Student: What surface does this binder cover on its target, a Rap1a immunity protein domain-containing protein from Sphingomonadales?

The target, possibly a single domain, is: MRAPLLALPFALLAASPAPAAQPGGSAFMFESGTSLLAKCRNKAPEYGLACTAYIVGVVDGIRKDLFIGRGRQVCWPDRMSADDARRTVVAYLERWPDQRRSPASVLVSVALNDRYPCQK

The starting minibinder is: SKEERIAELNAQLNGAIHDRMMLNPKAHKLQDRGKALQAKIEKGEVPNEEEGEAEVARIVAEILKKIAQMGELRKIEAELEKQIAELQAQ

Tutor: Its two helices cover the target's greasy N-terminal stretch around Phe10 and Leu13, and a helical face bearing Val106, Val110, Asn113 and Asp114, with Arg72 and Trp96 nearby. All structures and outcomes here are computed by a predictive model rather than measured. Each design is compared with the baseline, the best one so far.

Student: In the binder's first helix, His18 rests against the target's Ser109 and Val110 and hydrogen-bonds to Asn113. True or false: H18W would favor binding.

Tutor: False; it is predicted to disfavor binding. The model cannot place this design reliably, so any explanation is tentative, but tryptophan's double ring may be too bulky here.

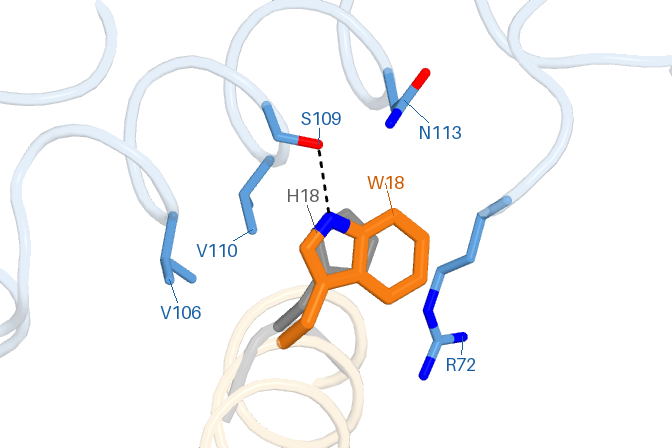
H18W near the target's Arg72, Ser109, Val110 and Asn113, with the old side chain gray, the new one orange and target residues blue. Each close-up shows one of several predicted models, with close polar atoms joined by dashes; the text goes by what most predictions agree on, which may be fewer bonds.

Student: Gln88, at the end of the binder's second helix, has no lasting contact with the target. Is binding lower or higher after Q88H?

Tutor: Neither; it is predicted to be essentially the same. Histidine finds no regular partner either, and the baseline stays.

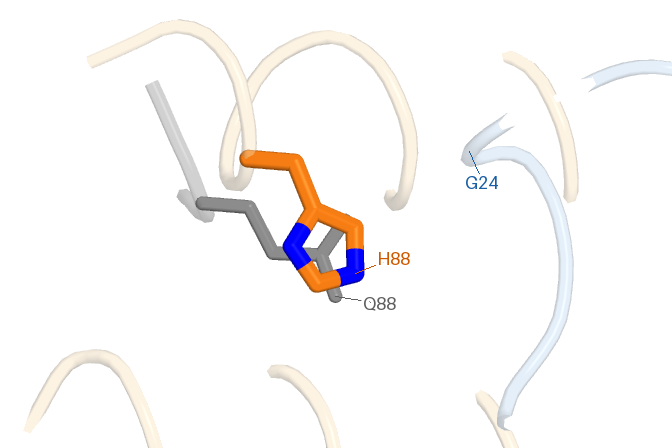
Q88H beside the target's Gly24.

Student: The binder's Gln31, in the first helix, touches the target's Phe10 and Leu13 and hydrogen-bonds to Leu13's backbone. I'm deciding whether to order Q31V. Better or worse?

Tutor: About the same, by prediction. Valine only grazes those residues, and the pose shifts: the binder's Val56, Val60 and Ile63 leave the target's Phe10 for Leu5 or Pro9. The new contacts may offset the lost ones. We keep glutamine.

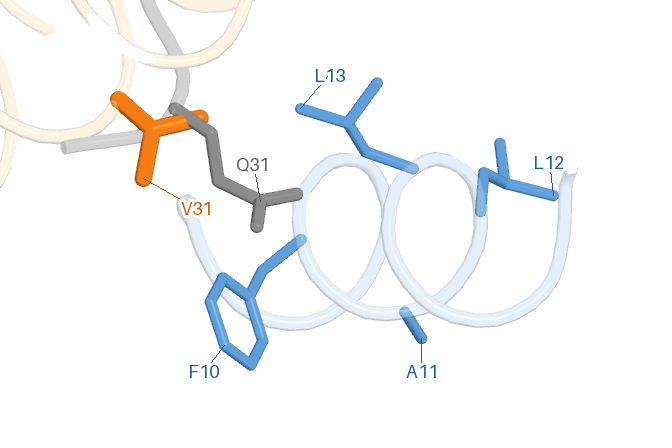
Q31V with the target's Phe10, Ala11, Leu12 and Leu13.

Student: Pro25 sits within the binder's first helix, against the target's Trp96 and Asp114. True or false: P25N would favor binding.

Tutor: True, and the predicted gain is large. Asparagine lies against the target's Tyr92 and Trp96 and hydrogen-bonds to Tyr92. Elsewhere, the binder's Ile67 gains the target's Leu12, while its Met21 loses Ser102. The new bond probably helps, as may removing proline, which cannot donate a helix's usual backbone hydrogen bond. This becomes the baseline.

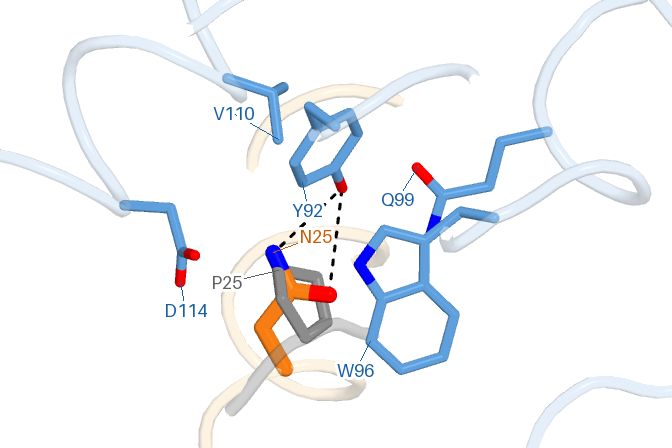
P25N among the target's Tyr92, Trp96 and Asp114.

Student: The binder's Asn14, also in the first helix, touches the target's Val106. Is binding lower or higher after N14D?

Tutor: Lower, in the model. Aspartate still touches Val106, so the contacts don't explain the drop. Perhaps a charge is costly beside a nonpolar side chain.

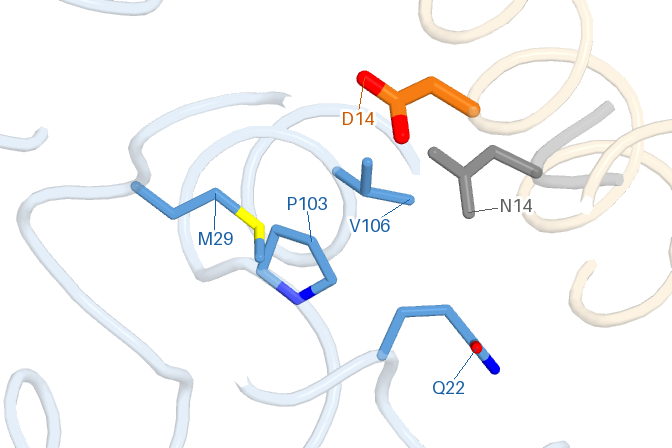
N14D near the target's Pro103 and Val106.

Student: Next door, the binder's Leu13 has no consistent target contact in this baseline. Is L13K worth ordering?

Tutor: Its predicted binding is far worse. Lysine merely brushes the target's Pro23 and Gly24, which hardly accounts for such a loss. Leucine may support the binder's own fold, but that is a guess.

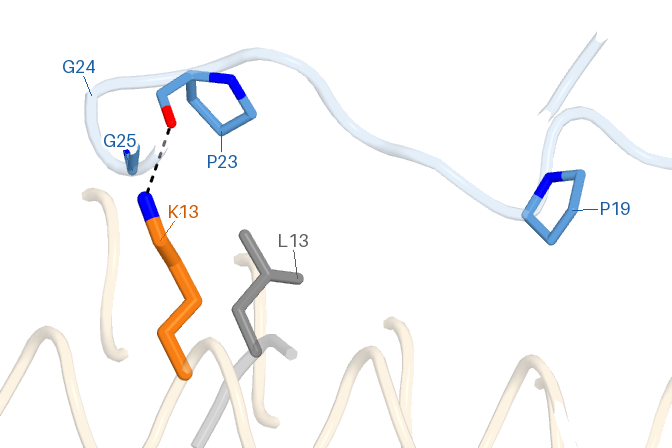
L13K near the target's Pro19, Pro23, Gly24 and Gly25.

Student: Glu49, in the binder's second helix, also lacks a regular partner on the target. True or false: E49N would favor binding.

Tutor: False; predicted binding is essentially unaffected. Asparagine makes no lasting contact either, so the charge seems dispensable in this baseline.

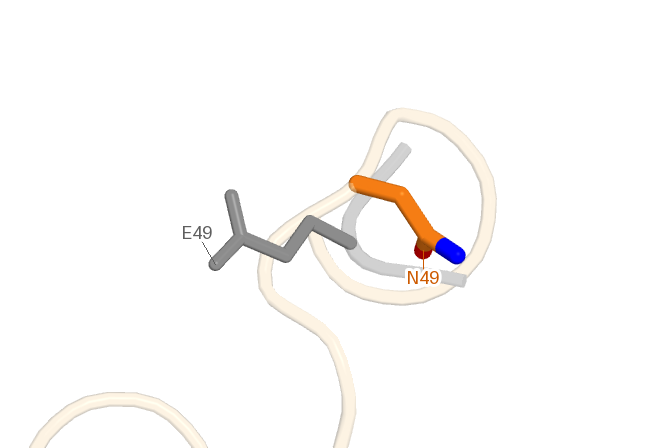
E49N, with the old binder laid onto the new pose and no target residue close enough to draw.

Student: Back to the binder's Gln88, still without a firm contact. Is binding lower or higher after Q88Y?

Tutor: Neither, as modelled. Tyrosine reaches the target's Gly24, and the binder's Gln38 picks up the target's Leu6, but these apparently add little. An extra contact need not mean a better design.

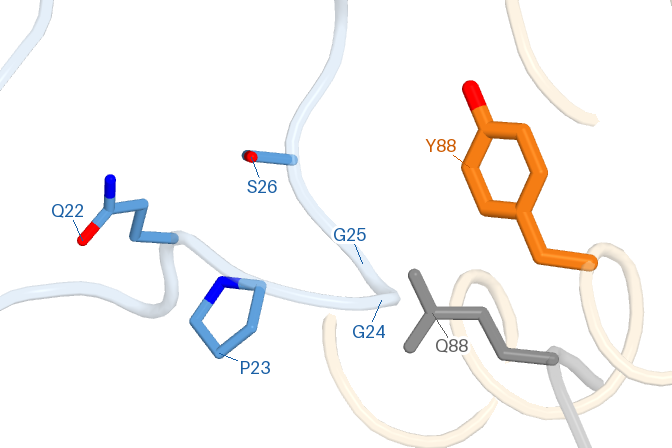
Q88Y beside the target's loop from Gln22 to Ser26.

Student: Lys29, in the binder's first helix, forms a salt bridge with the target's Asp114. If I order K29Y, should I expect better or worse binding?

Tutor: Far worse, according to the prediction, and the model finds no dependable placement for the binder. Tyrosine cannot supply a positive charge to pair with aspartate, a plausible cause, though the uncertain structure limits what we can say.

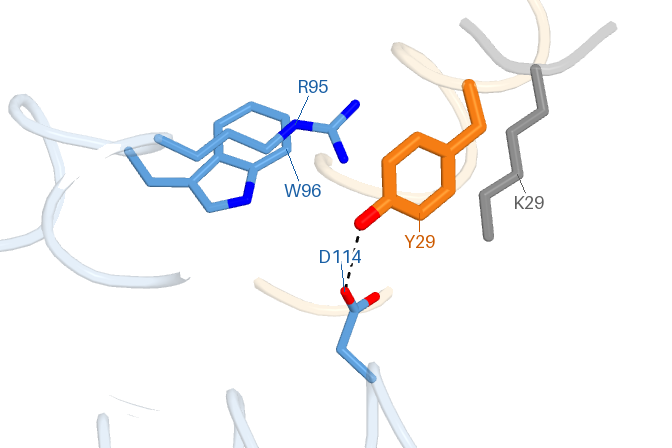
K29Y near the target's Arg95, Trp96 and Asp114.

Student: The binder's Glu49 still has no settled partner. True or false: E49I would favor binding.

Tutor: False; computed binding is about unchanged. Isoleucine doesn't engage the target, although the binder's Gln38 again meets the target's Leu6. Polar or greasy, the replacement seems to matter little, and glutamate stays.

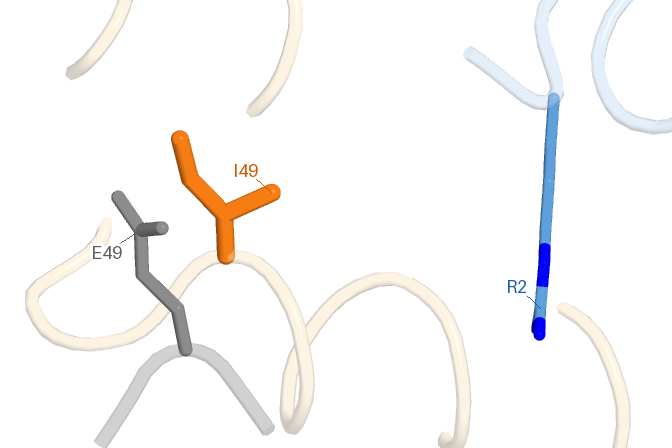
E49I with the target's Arg2.

Student: The binder's His18 still touches the target's Ser109 and Val110 and bonds to Asn113. Is binding lower or higher after H18F?

Tutor: Much higher, the model predicts. Phenylalanine gives up the hydrogen bond but nestles against the target's Arg72, Ser109, Val110 and Asn113. The binder's Ile17 also gains the target's Val106, and its Glu81 gains Pro23. Given tryptophan's result, this spot probably suits a single nonpolar ring. This is the new baseline.

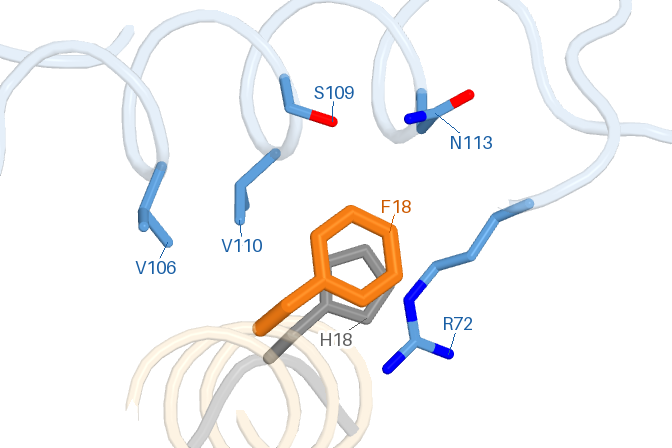
H18F among the target's Arg72, Val106, Ser109, Val110 and Asn113.

Student: I'm considering N14A, where the binder's asparagine leans on the target's Val106. Would it bind better or worse?

Tutor: Worse; predicted binding drops. Alanine scarcely reaches Val106. Taken with the aspartate result, that suggests the position needs enough length to make contact, without a negative charge.

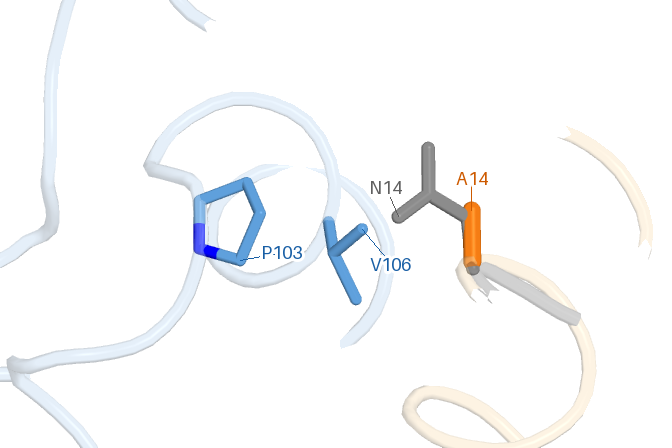
N14A near the target's Pro103 and Val106.

Student: Met22, in the binder's first helix, lies against the target's Val110 and Asn113. True or false: M22L would favor binding.

Tutor: False; it is predicted to disfavor binding strongly. Leucine touches Asn113 and Asp114 but loses Val110, and the binder shifts. Its Asn14 and Ile17 leave the target's Val106, and its Met21 leaves Leu107, with new contacts to the target's Pro19 and Leu6 evidently not compensating. Branched leucine probably cannot fit where slender, flexible methionine does.

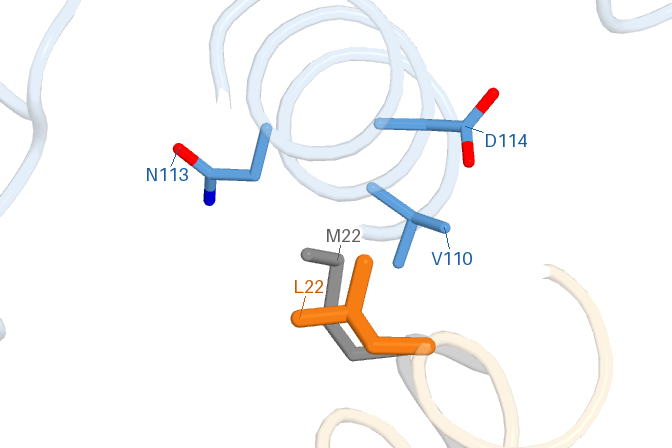
M22L with the target's Val110, Asn113 and Asp114.

Student: Its neighbor in the binder, Met21, contacts the target's Gln99, Leu107 and Val110. Is binding lower or higher after M21Q?

Tutor: Much lower, by prediction. Glutamine keeps Gln99 and Val110 and hydrogen-bonds to the target's Ser102, but loses Leu107. The binder's Asn25 also loses the target's Trp96, and its Glu81 loses Pro23. One hydrogen bond probably cannot repay putting a polar amide in a largely greasy spot.

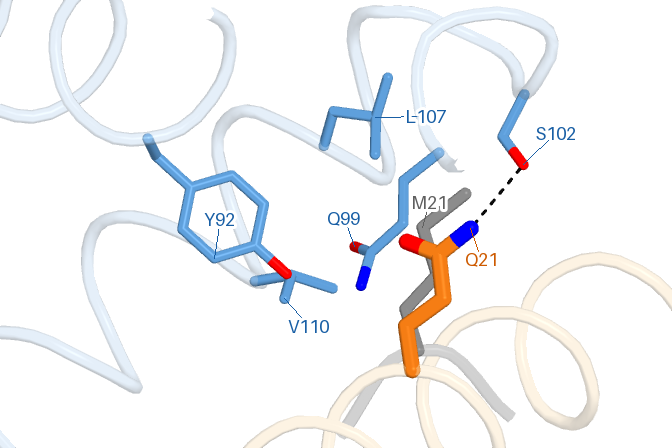
M21Q among the target's Gln99, Ser102, Leu107 and Val110.

Student: What about ordering K29M, at the binder lysine that pairs with the target's Asp114?

Tutor: Expect worse binding. Methionine holds no lasting contact, and the binder's Glu81 slips off the target's Pro23. Methionine is much like lysine in shape but uncharged, so both swaps here point to the salt bridge as what matters.

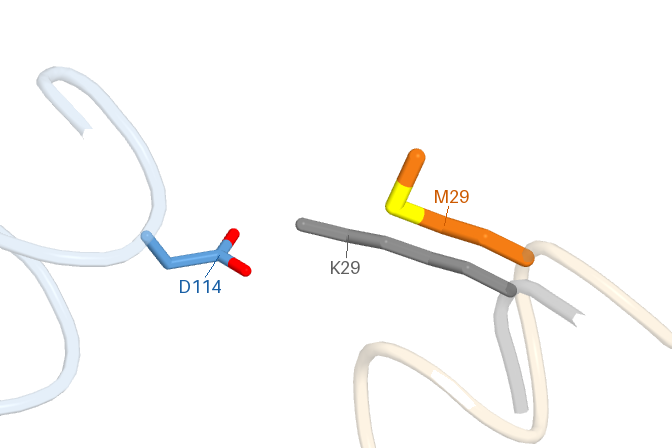
K29M beside the target's Asp114.

Student: Again take the binder's Met21, against the target's Gln99, Leu107 and Val110. True or false: M21L would favor binding.

Tutor: False; modelled binding is about the same. Leucine keeps Gln99 and Val110, and the binder's Glu49 gains a salt bridge to the target's Arg2. Like glutamine, leucine loses Leu107, so nonpolar character seems more important than that particular contact. Methionine stays.

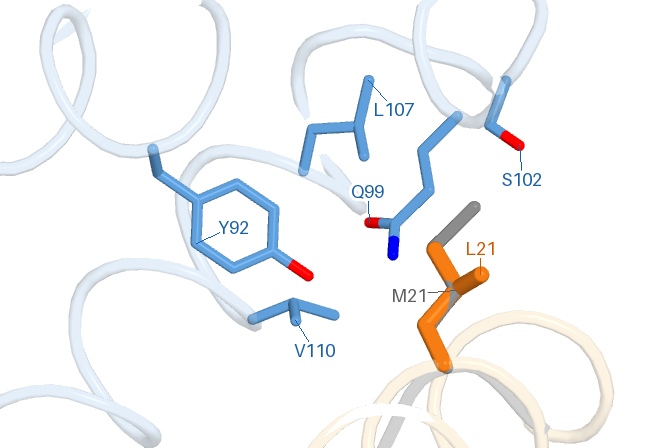
M21L among the target's Gln99, Leu107 and Val110.

Student: Asn10, early in the binder's first helix, touches the target's Ala27. Is binding lower or higher after N10Q?

Tutor: Higher, in the prediction. Glutamine contacts the target's Ser26, Ala27 and Met29 and hydrogen-bonds to Ala27's backbone. Its extra carbon probably brings the amide within reach of that loop. The binder's Glu81 also trades the target's Pro23 for a backbone hydrogen bond with Gly25, while Glu49 and Val56 gain the target's Arg2 and Leu6, respectively. We carry this forward as the baseline.

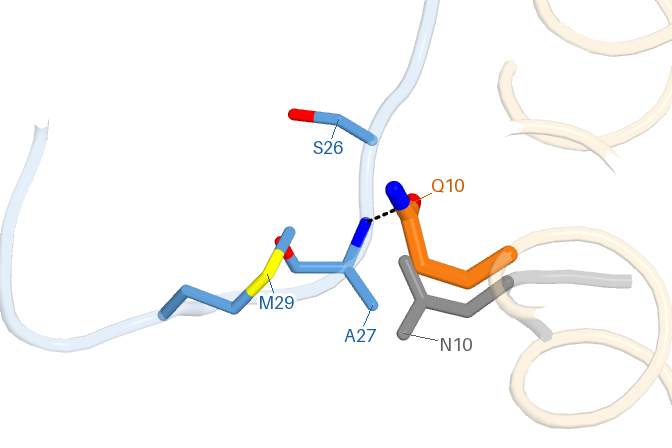
N10Q with the target's Ser26, Ala27 and Met29.

Student: The binder's Asn25 now touches the target's Tyr92, Trp96 and Asp114, with a hydrogen bond to Tyr92. Would an order of N25L get me a better or worse binder?

Tutor: A worse one, the model says. Leucine touches the same residues but cannot make that bond. Farther off, the binder's Gln10 loses the target's Ser26 and Ala27, though its Ile6 gains Phe28. This suggests asparagine offers more than relief from proline: its polar group probably counts too.

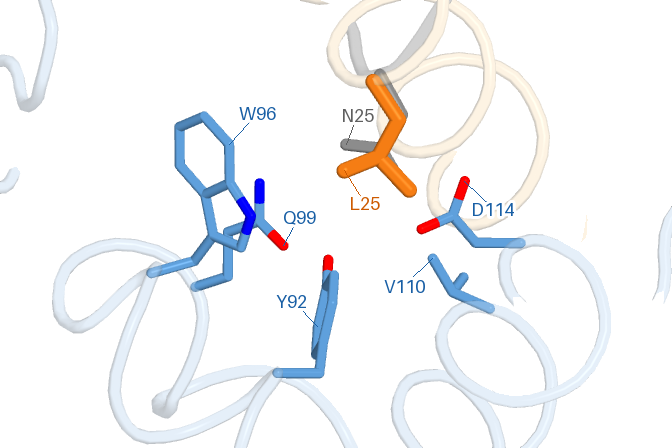
N25L among the target's Tyr92, Trp96 and Asp114.

Student: Glu42, late in the binder's first helix, has no persistent target contact. True or false: E42A would favor binding.

Tutor: False; predicted binding is largely unaffected. Alanine finds no partner either. The binder's Glu53 loses its salt bridge to the target's Arg2, apparently at little cost, and the baseline stands.

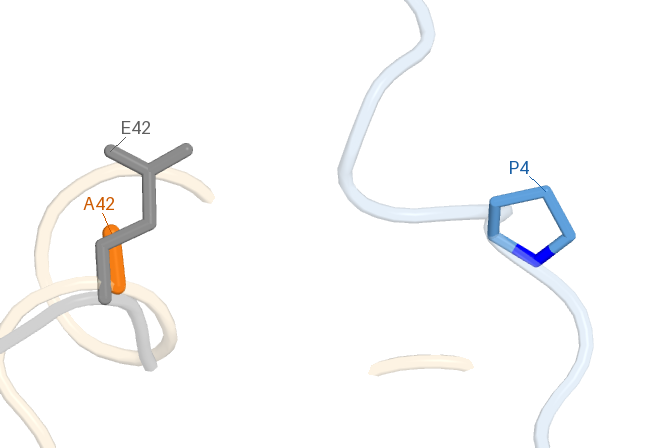
E42A near the target's Pro4.

Student: Which design comes out best overall?

Tutor: The one carrying N10Q/H18F/P25N. Its predicted binding is far better than the starting design's, and the model is confident in its interface.

Its sequence is: SKEERIAELQAQLNGAIFDRMMLNNKAHKLQDRGKALQAKIEKGEVPNEEEGEAEVARIVAEILKKIAQMGELRKIEAELEKQIAELQAQ

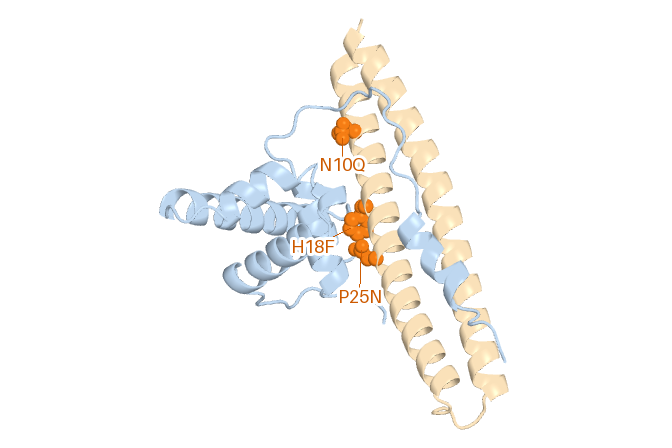
The whole final complex, with the target pale blue, the binder pale orange and side chains that differ from the start as orange spheres.

Student: So what does this target want from a binder?

Tutor: The predictions favor a first helix with a nonpolar center and well-placed polar partners on either side. At the center, they favor phenylalanine at binder position 18, methionine or leucine at 21 and methionine at 22, all gathered around the target's Val110. To the sides, they favor the binder's Gln10 reaching the backbone of the target's Ala27, Asn14 against Val106, Asn25 bonding to Tyr92, and Lys29 pairing with Asp114.

The binder's Asp19 also pairs with the target's Arg72, and its Val60, Ile63, Leu64 and Ile67 cover the target's greasy N-terminal stretch, but no swap tests those. The swaps at binder positions 31, 42, 49 and 88 make little predicted difference.

In the binder, the predictions argue against tryptophan at 18, glutamine at 21, leucine at 22, proline or leucine at 25, aspartate or alanine at 14, and losing the positive charge at 29. They also favor keeping leucine over lysine at 13, even though it has no lasting hold on the target.